# Side-chain swaps in a minibinder against YunG

The binder covers a surface of the bacterial protein YunG that is part helix and part loop. The helices present small alanines flanked by charged side chains, while the loops carry a tryptophan and a valine among serines and acidic residues.

Target sequence: MPGTVPEFGERLSKAWSSDTSSKWSVERPALGQCSVSALVVQDVFGGELLKTRVGDDWHFYNQIDGRRFDLTAEQFEGAVSYDDLPASREDAFSDTSPEQYKALRAALEL

The starting design is a helical minibinder of 88 residues: SVKAIAKALKKPFLAYLKLLMKEAKERAKKEKGPGKATKEAVKSFIIAKLSNFLVDALRKLMKQGKLSPSNAQGIHDYLISIAKARLA

In silico complex, binder last:
């Protein structure tokens, strides 16, 4: 059992690197991680991908057992307005390279 | 002082790299067939663990005011580059 989604979020944050997002830094580890993270969370827990607009960009996250989970929310300085729009894996892969996706899965031993 | 911090972190960092490489080698001896991790996947896992080790230490130093974010990034990238070279 992978544990709870919030528990996985702790593992996820320790797996982020410059290999999973070009915007990663020691100070801002969650920057650019939303699409790759949402894909991997869906791999583990199933459920749906969701998206919302943040500025000029799409922000991806998860719905699992009817609950919203945004495990990369820390990348934002203010509150996010969640539109909970349905997203596909193809949508998320427009912002994530296969190499970044594979790197995150490898860091999590998946 | 930045150089002193980098030096203080380098020894435990390289020790951890050695441990992770040893554990990866032992796991590879036990894994067989199509589920075996690739060399690229093993490198990614090791780099992620090493980066996390550095981030824990560097963020504490930044919170204490002993290290700027720019210097913390520099130390992280320097040490990770050494690890990547050893894993190549």
């Amino acid at each position: 059992m992978p544990g709870t989604v919030p528990e996985f979020g702790e593992r996820l944050s320790k797996a982020w690197s410059s290999d999973t997002s070009s915007k990663w830094s020691v100070e801002r580890p969650a920057l650019g991680q939303c699409s790759v993270s949402a894909l991997v969370v869906q791999d583990v827990f199933g459920g749906e991908l969701l998206k919302t607009r943040v500025g000029d960009d799409w922000h991806f996250y998860n719905q699992i057992d009817g609950r919203r989970f945004d495990l990369t929310a820390e990348q934002f300085e203010g509150a996010v307005s969640y539109d909970d729009l349905p997203a596909s894996r193809e949508d998320a892969f427009s912002d994530t390279s296969p190499e970044q996706y594979k790197a995150l899965r490898a860091a999590l031993e998946l | 002082s930045v150089k002193a911090i980098a030096k203080a972190l380098k020894k435990p960092f390289l020790a951890y790299l050695k441990l992770l490489m040893k554990e990866a080698k032992e796991r590879a001896k036990k894994e067989k067939g199509p589920g075996k991790a690739t060399k690229e996947a093993v490198k990614s896992f090791i780099i992620a663990k090493l980066s996390n080790f550095l981030v824990d230490a560097l963020r504490k130093l930044m919170k204490q005011g002993k290290l700027s974010p720019s210097n913390a990034q520099g130390i992280h990238d320097y040490l990770i580059s050494i690890a990547k070279a050893r894993l190549a």

Binder helix 2 runs across the site, from target A107 and E109 past K14 to W24 and V26. Helix 3 lies against the target loop from W24 to E27 and also reaches D19, while helix 1 forms a salt bridge with target E109.

All structures and outcomes here come from computation, and none from measurement. Each candidate is compared with the working design, meaning the best one so far, and its swap is carried forward only if predicted binding improves.

## 1. A72Q

Binder A72, on helix 3, only grazes target V26. With glutamine in its place, the candidate is predicted to bind worse, and alanine stays. No reliable complex emerges, so the new contacts are unknown. The longer side chain may lack room beside the loop.

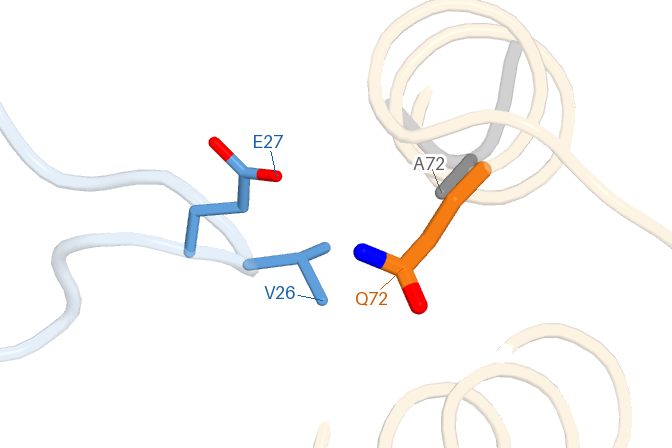
A72Q near target V26 and E27, with the old side chain in gray, the new one in orange and target residues in blue. Each close-up shows one of several predicted models, with close polar atoms joined by dashes; the description keeps to bonds found in a majority of the models.

## 2. S51W

Tryptophan replaces binder S51, a helix 2 residue in marginal contact with target W24. The candidate underperforms in silico and is set aside. Its placement on the target is uncertain, but a bulky indole could plausibly crowd the loop around W24.

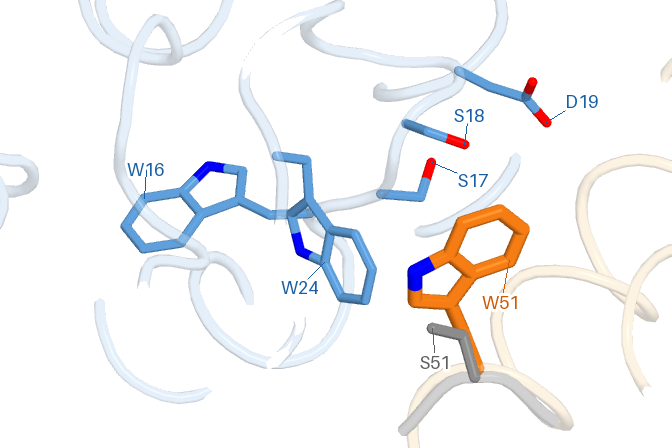
S51W with target W16, S17, S18, D19 and W24.

## 3. S44Y

Binder S44, on helix 2, lightly brushes target A103 and A106 and is swapped for tyrosine. Predicted binding is greatly improved, and S44Y enters the working design. Y44 rests against these alanines and also reaches target D19. Alanines leave open space above a helix, and the ring probably fills it while bridging to the neighboring loop.

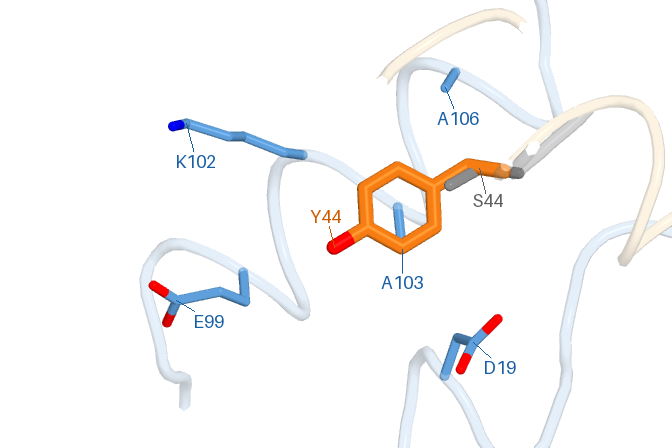
S44Y with target D19, E99, K102, A103 and A106.

## 4. I47V

This swap shortens binder I47, a helix 2 residue that scarcely meets target D19. Predicted binding is essentially unchanged, so isoleucine remains. Valine makes the same glancing contact, which suggests that the extra carbon adds little to the interface.

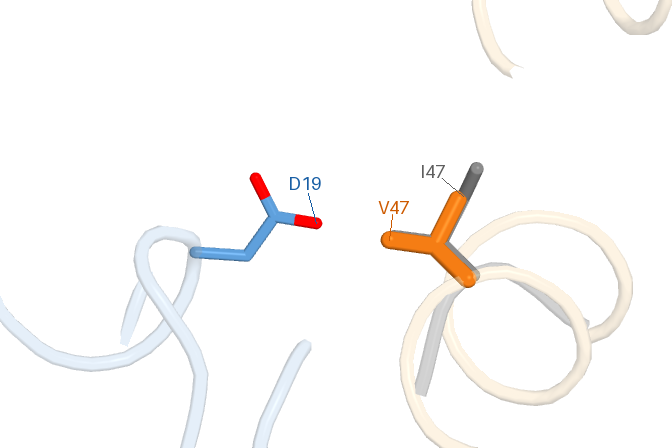
I47V beside target D19.

## 5. V55D

Binder V55, on helix 2, sits against target W24 and here becomes aspartate. The candidate is predicted to bind far worse, and valine is kept. No dependable bound structure is available. The swap likely removes a hydrophobic contact and puts a charge where shedding water is costly.

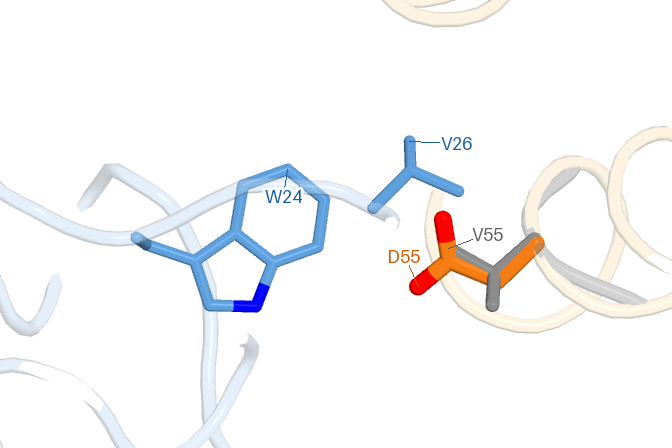
V55D laid onto the earlier design's pose, with target W24 and V26.

## 6. Q73L

On helix 3, binder Q73 lies against target S25 and hydrogen-bonds to the backbone of V26. Swapping it for leucine sharply reduces predicted binding, so Q73 stays. The candidate cannot be placed on the target with confidence. Leucine is similar in size but has no amide, making the lost hydrogen bond a likely cause.

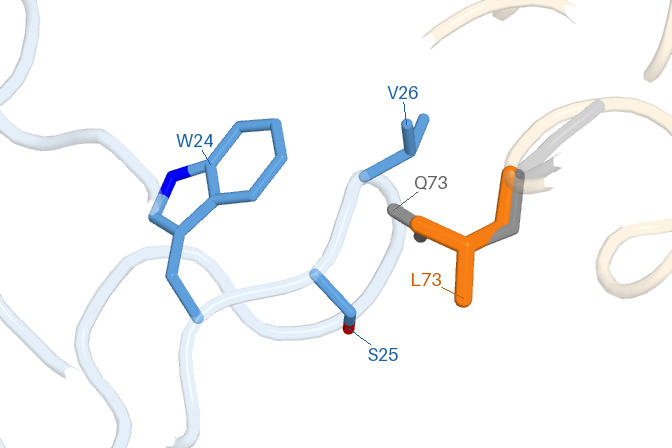
Q73L superimposed on the earlier design's pose, with target W24, S25 and V26.

## 7. Y44I

Isoleucine replaces binder Y44, which spans target D19, A103 and A106. The candidate underperforms the working design in silico, and tyrosine is retained. I44 keeps the alanine contacts and adds target A107, but it misses D19, and binder F45 loses its own contact with A107. A shorter, branched side chain seems able to cover the helix without reaching the loop.

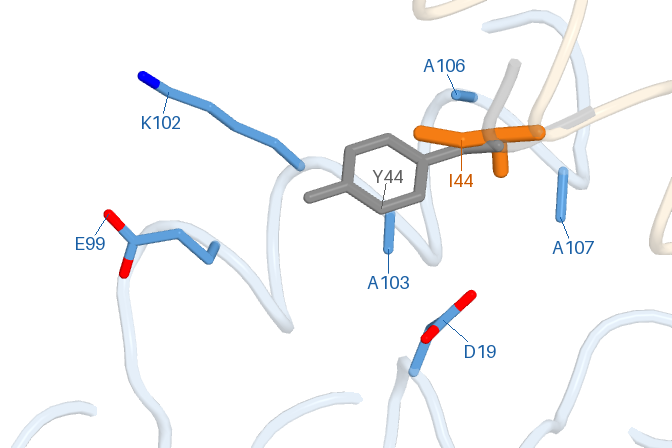
Y44I with target D19, E99, K102, A103, A106 and A107.

## 8. Q73Y

Tyrosine takes the place of binder Q73, which touches target S25 and bonds to the V26 backbone. Predicted binding is greatly reduced, and the swap is dropped. The modelled complex is too uncertain to show contacts. Tyrosine can form hydrogen bonds, but its rigid ring probably cannot put the hydroxyl where the glutamine amide sits.

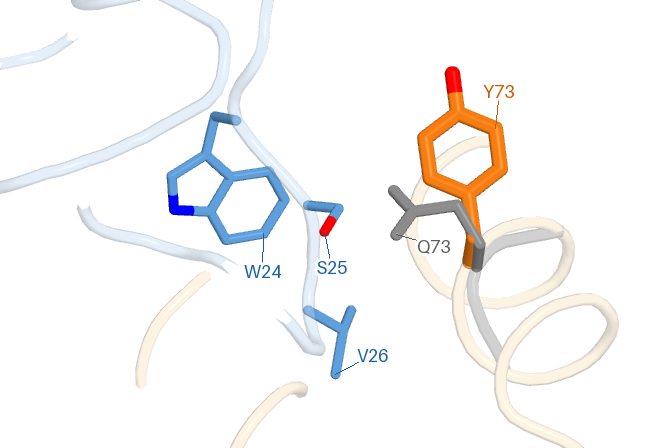
Q73Y laid onto the earlier design's pose, with target W24, S25 and V26.

## 9. N52Y

Binder N52, on helix 2, contacts target K14. With tyrosine here, the candidate outperforms the working design in silico and replaces it, giving S44Y+N52Y. Y52 has the same partner, K14. A longer side chain may cover more of the lysine's hydrocarbon stem than asparagine can.

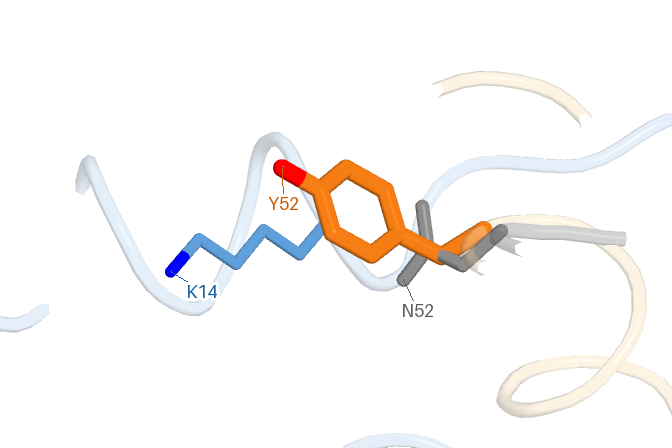
N52Y beside target K14.

## 10. F45W

Binder F45, on helix 2, leans on target A107 and E109 and is enlarged to tryptophan. The candidate is predicted to bind about as well, so phenylalanine stays. W45 touches and hydrogen-bonds to E109 but gives up A107, while binder Y44 gains contact with target K102. These gains and losses may cancel.

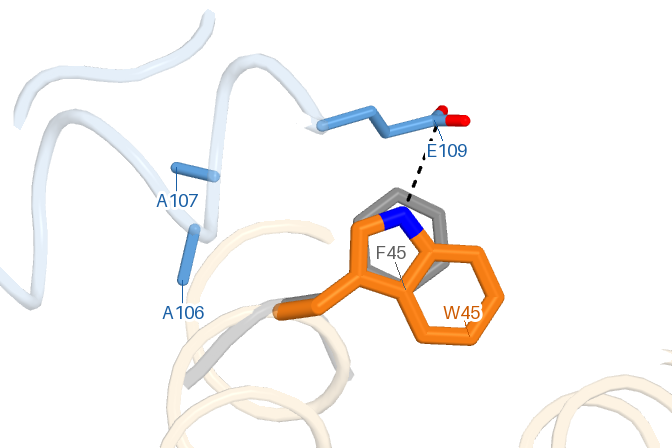
F45W with target A106, A107 and E109.

## 11. Y52Q

Glutamine replaces binder Y52, which lies against target K14. Predicted binding stays about level, and the working design keeps tyrosine. Q52 also contacts K14. Since glutamine roughly matches tyrosine while the shorter asparagine falls behind, reach probably matters more here than an aromatic ring.

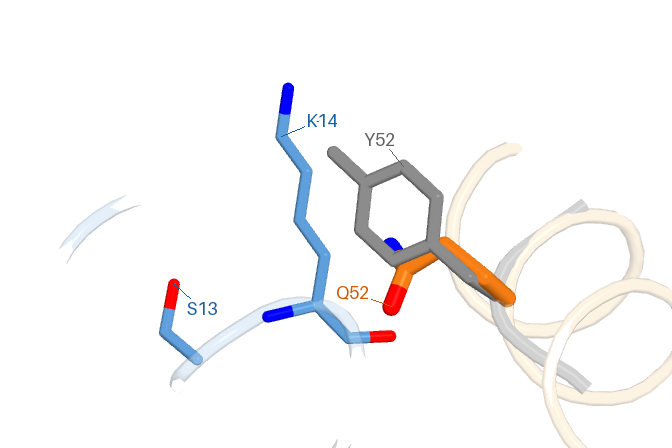
Y52Q with target S13 and K14.

## 12. R59N

Binder R59, on helix 2, hydrogen-bonds to the backbone of target V26 and is swapped for asparagine. The candidate underperforms by a wide margin in silico, so arginine remains.

N59 still bonds to that backbone. In addition, binder E40 gains a salt bridge with target K102, and binder V55 gains contact with V26. The contacts therefore do not explain the drop. Arginine's length, or its positive charge near target E27, may be what is missing.

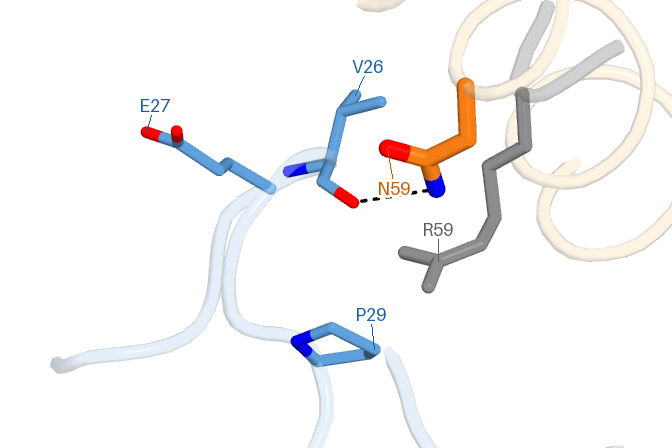
R59N with target V26, E27 and P29.

## 13. K84R

Binder K84, on helix 3, forms a salt bridge with target D19. With arginine instead, the candidate is predicted to bind better, and the working design becomes S44Y+N52Y+K84R. R84 pairs with the same aspartate. Its flat guanidinium group may meet the carboxylate with better hydrogen-bond geometry than lysine's amine does.

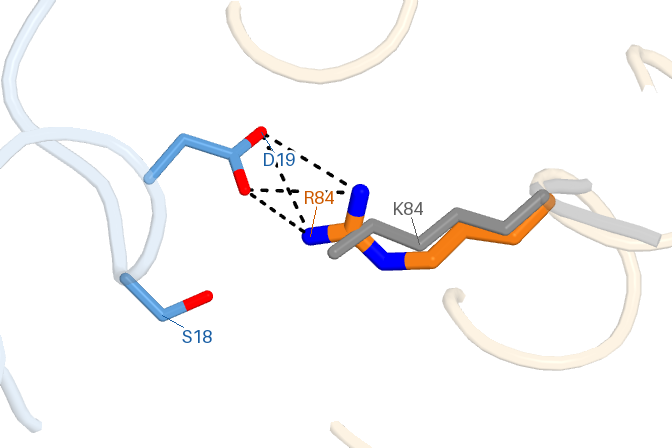
K84R with target S18 and D19.

## 14. R27K

Lysine replaces binder R27, the helix 1 residue that pairs with target E109. Predicted binding is about the same, and R27 is retained. K27 preserves the salt bridge, so either positive side chain appears to serve. The preference for arginine at binder position 84 evidently does not extend to every salt bridge.

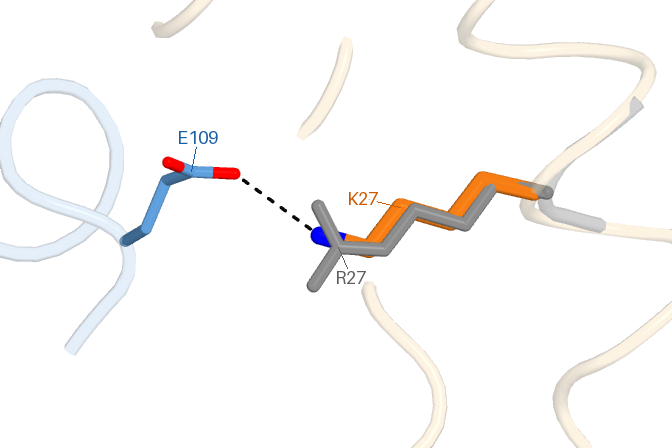
R27K beside target E109.

## 15. Q73I

This candidate puts isoleucine at binder Q73, the neighbor of target S25 and hydrogen-bond partner of the V26 backbone. It is predicted to bind much worse and is not carried forward. As with leucine and tyrosine, no trustworthy bound arrangement is found. Together, these swaps suggest that the loop needs the flexible reach and polar tip of glutamine.

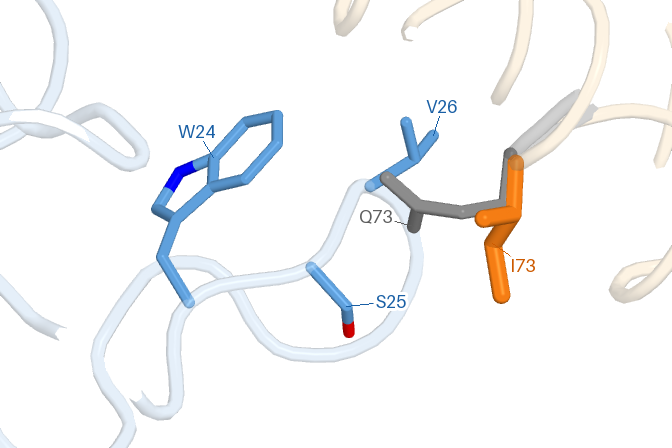
Q73I overlaid on the earlier design's pose, with target W24, S25 and V26.

## 16. M62I

Binder M62, on helix 2, makes only faint contact with target V26 and is changed to isoleucine. Predicted binding is effectively unchanged, so methionine stays. I62 is just as peripheral. Binder R59 loses its hydrogen bonds to the backbone of target V26 and E27 at no evident cost, which suggests that they are not its main contribution.

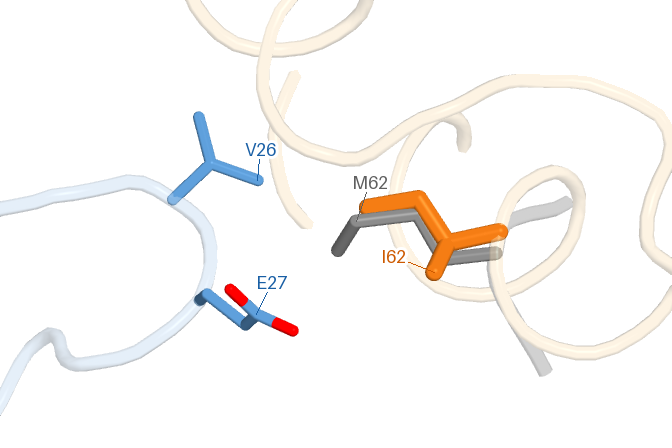
M62I with target V26 and E27.

## 17. Y44N

Asparagine replaces binder Y44 and the ring that covers target D19, A103 and A106. Predicted binding is reduced, and Y44 remains. N44 reaches only A103, and binder L58 loses contact with target V26. Like serine and isoleucine, asparagine is probably too small to span the gap between helix and loop.

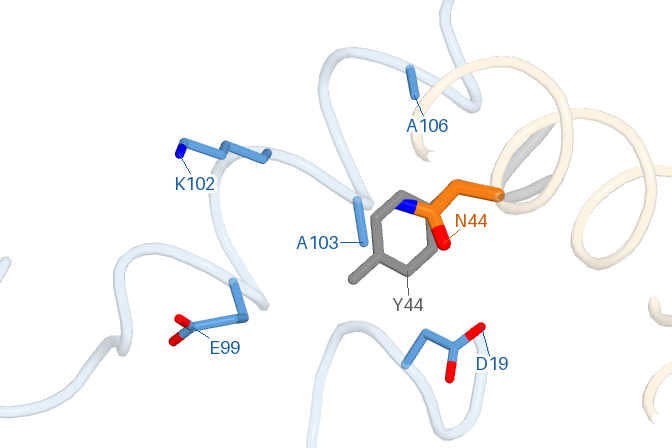
Y44N with target D19, E99, K102, A103 and A106.

## 18. R59L

In the working design, binder R59 hydrogen-bonds to the backbone of target V26 and E27. With leucine there, the candidate strongly underperforms in silico, and arginine is kept. L59 rests against V26 without those bonds. Binder V55 also gains contact with V26, and binder A48 shifts from target A107 to A15. Both leucine and asparagine lack arginine's length and charge, which may explain why neither can stand in for it.

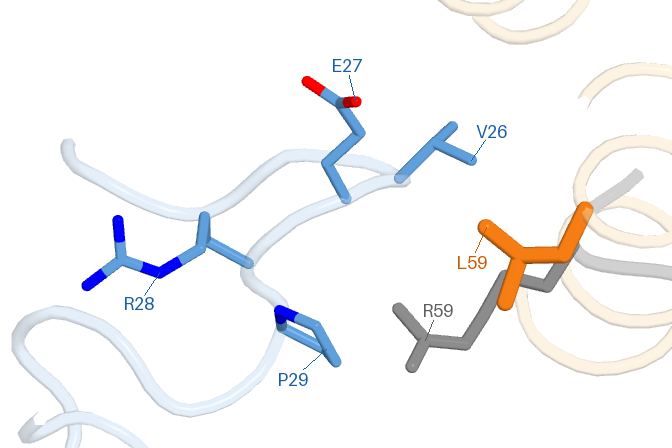
R59L with target V26, E27, R28 and P29.

## The best design

The best design overall carries S44Y+N52Y+K84R. It is predicted to bind far better than the starting design, and its interface is modelled with confidence.

Final sequence: SVKAIAKALKKPFLAYLKLLMKEAKERAKKEKGPGKATKEAVKYFIIAKLSYFLVDALRKLMKQGKLSPSNAQGIHDYLISIARARLA

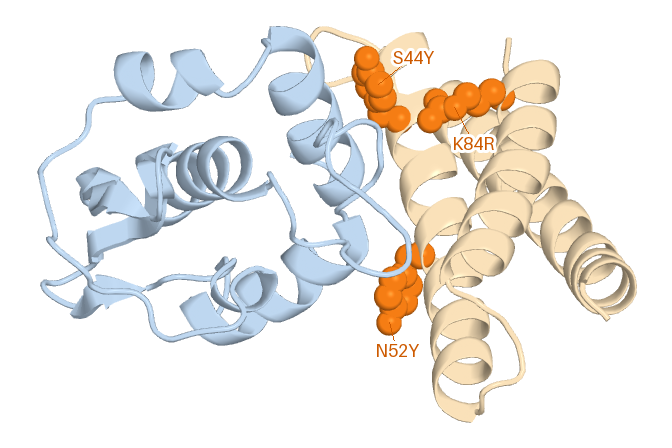
The whole final complex, with the target in pale blue, the binder in pale orange and the side chains that differ from the start as orange spheres.

## What YunG wants from a binder

Over the target's helices, the predictions favor side chains with reach. Binder position 44 does best with a large aromatic residue, tyrosine, linking target A103 and A106 to D19. At binder position 52, either tyrosine or glutamine suits target K14.

Near the target's acidic residues, they favor positive charge. Arginine is preferred at binder position 84, opposite D19, and at position 59, near E27. Arginine or lysine serves at position 27, opposite E109.

Along the target loop from W24 to E27, they favor keeping hydrophobic V55 and hydrogen-bonding Q73 on the binder. The largest predicted losses come from aspartate at 55, a hydrophobic or aromatic residue at 73, and a shorter, neutral residue at 59. Added bulk next to this loop, as with tryptophan at binder position 51 or glutamine at 72, is also best avoided.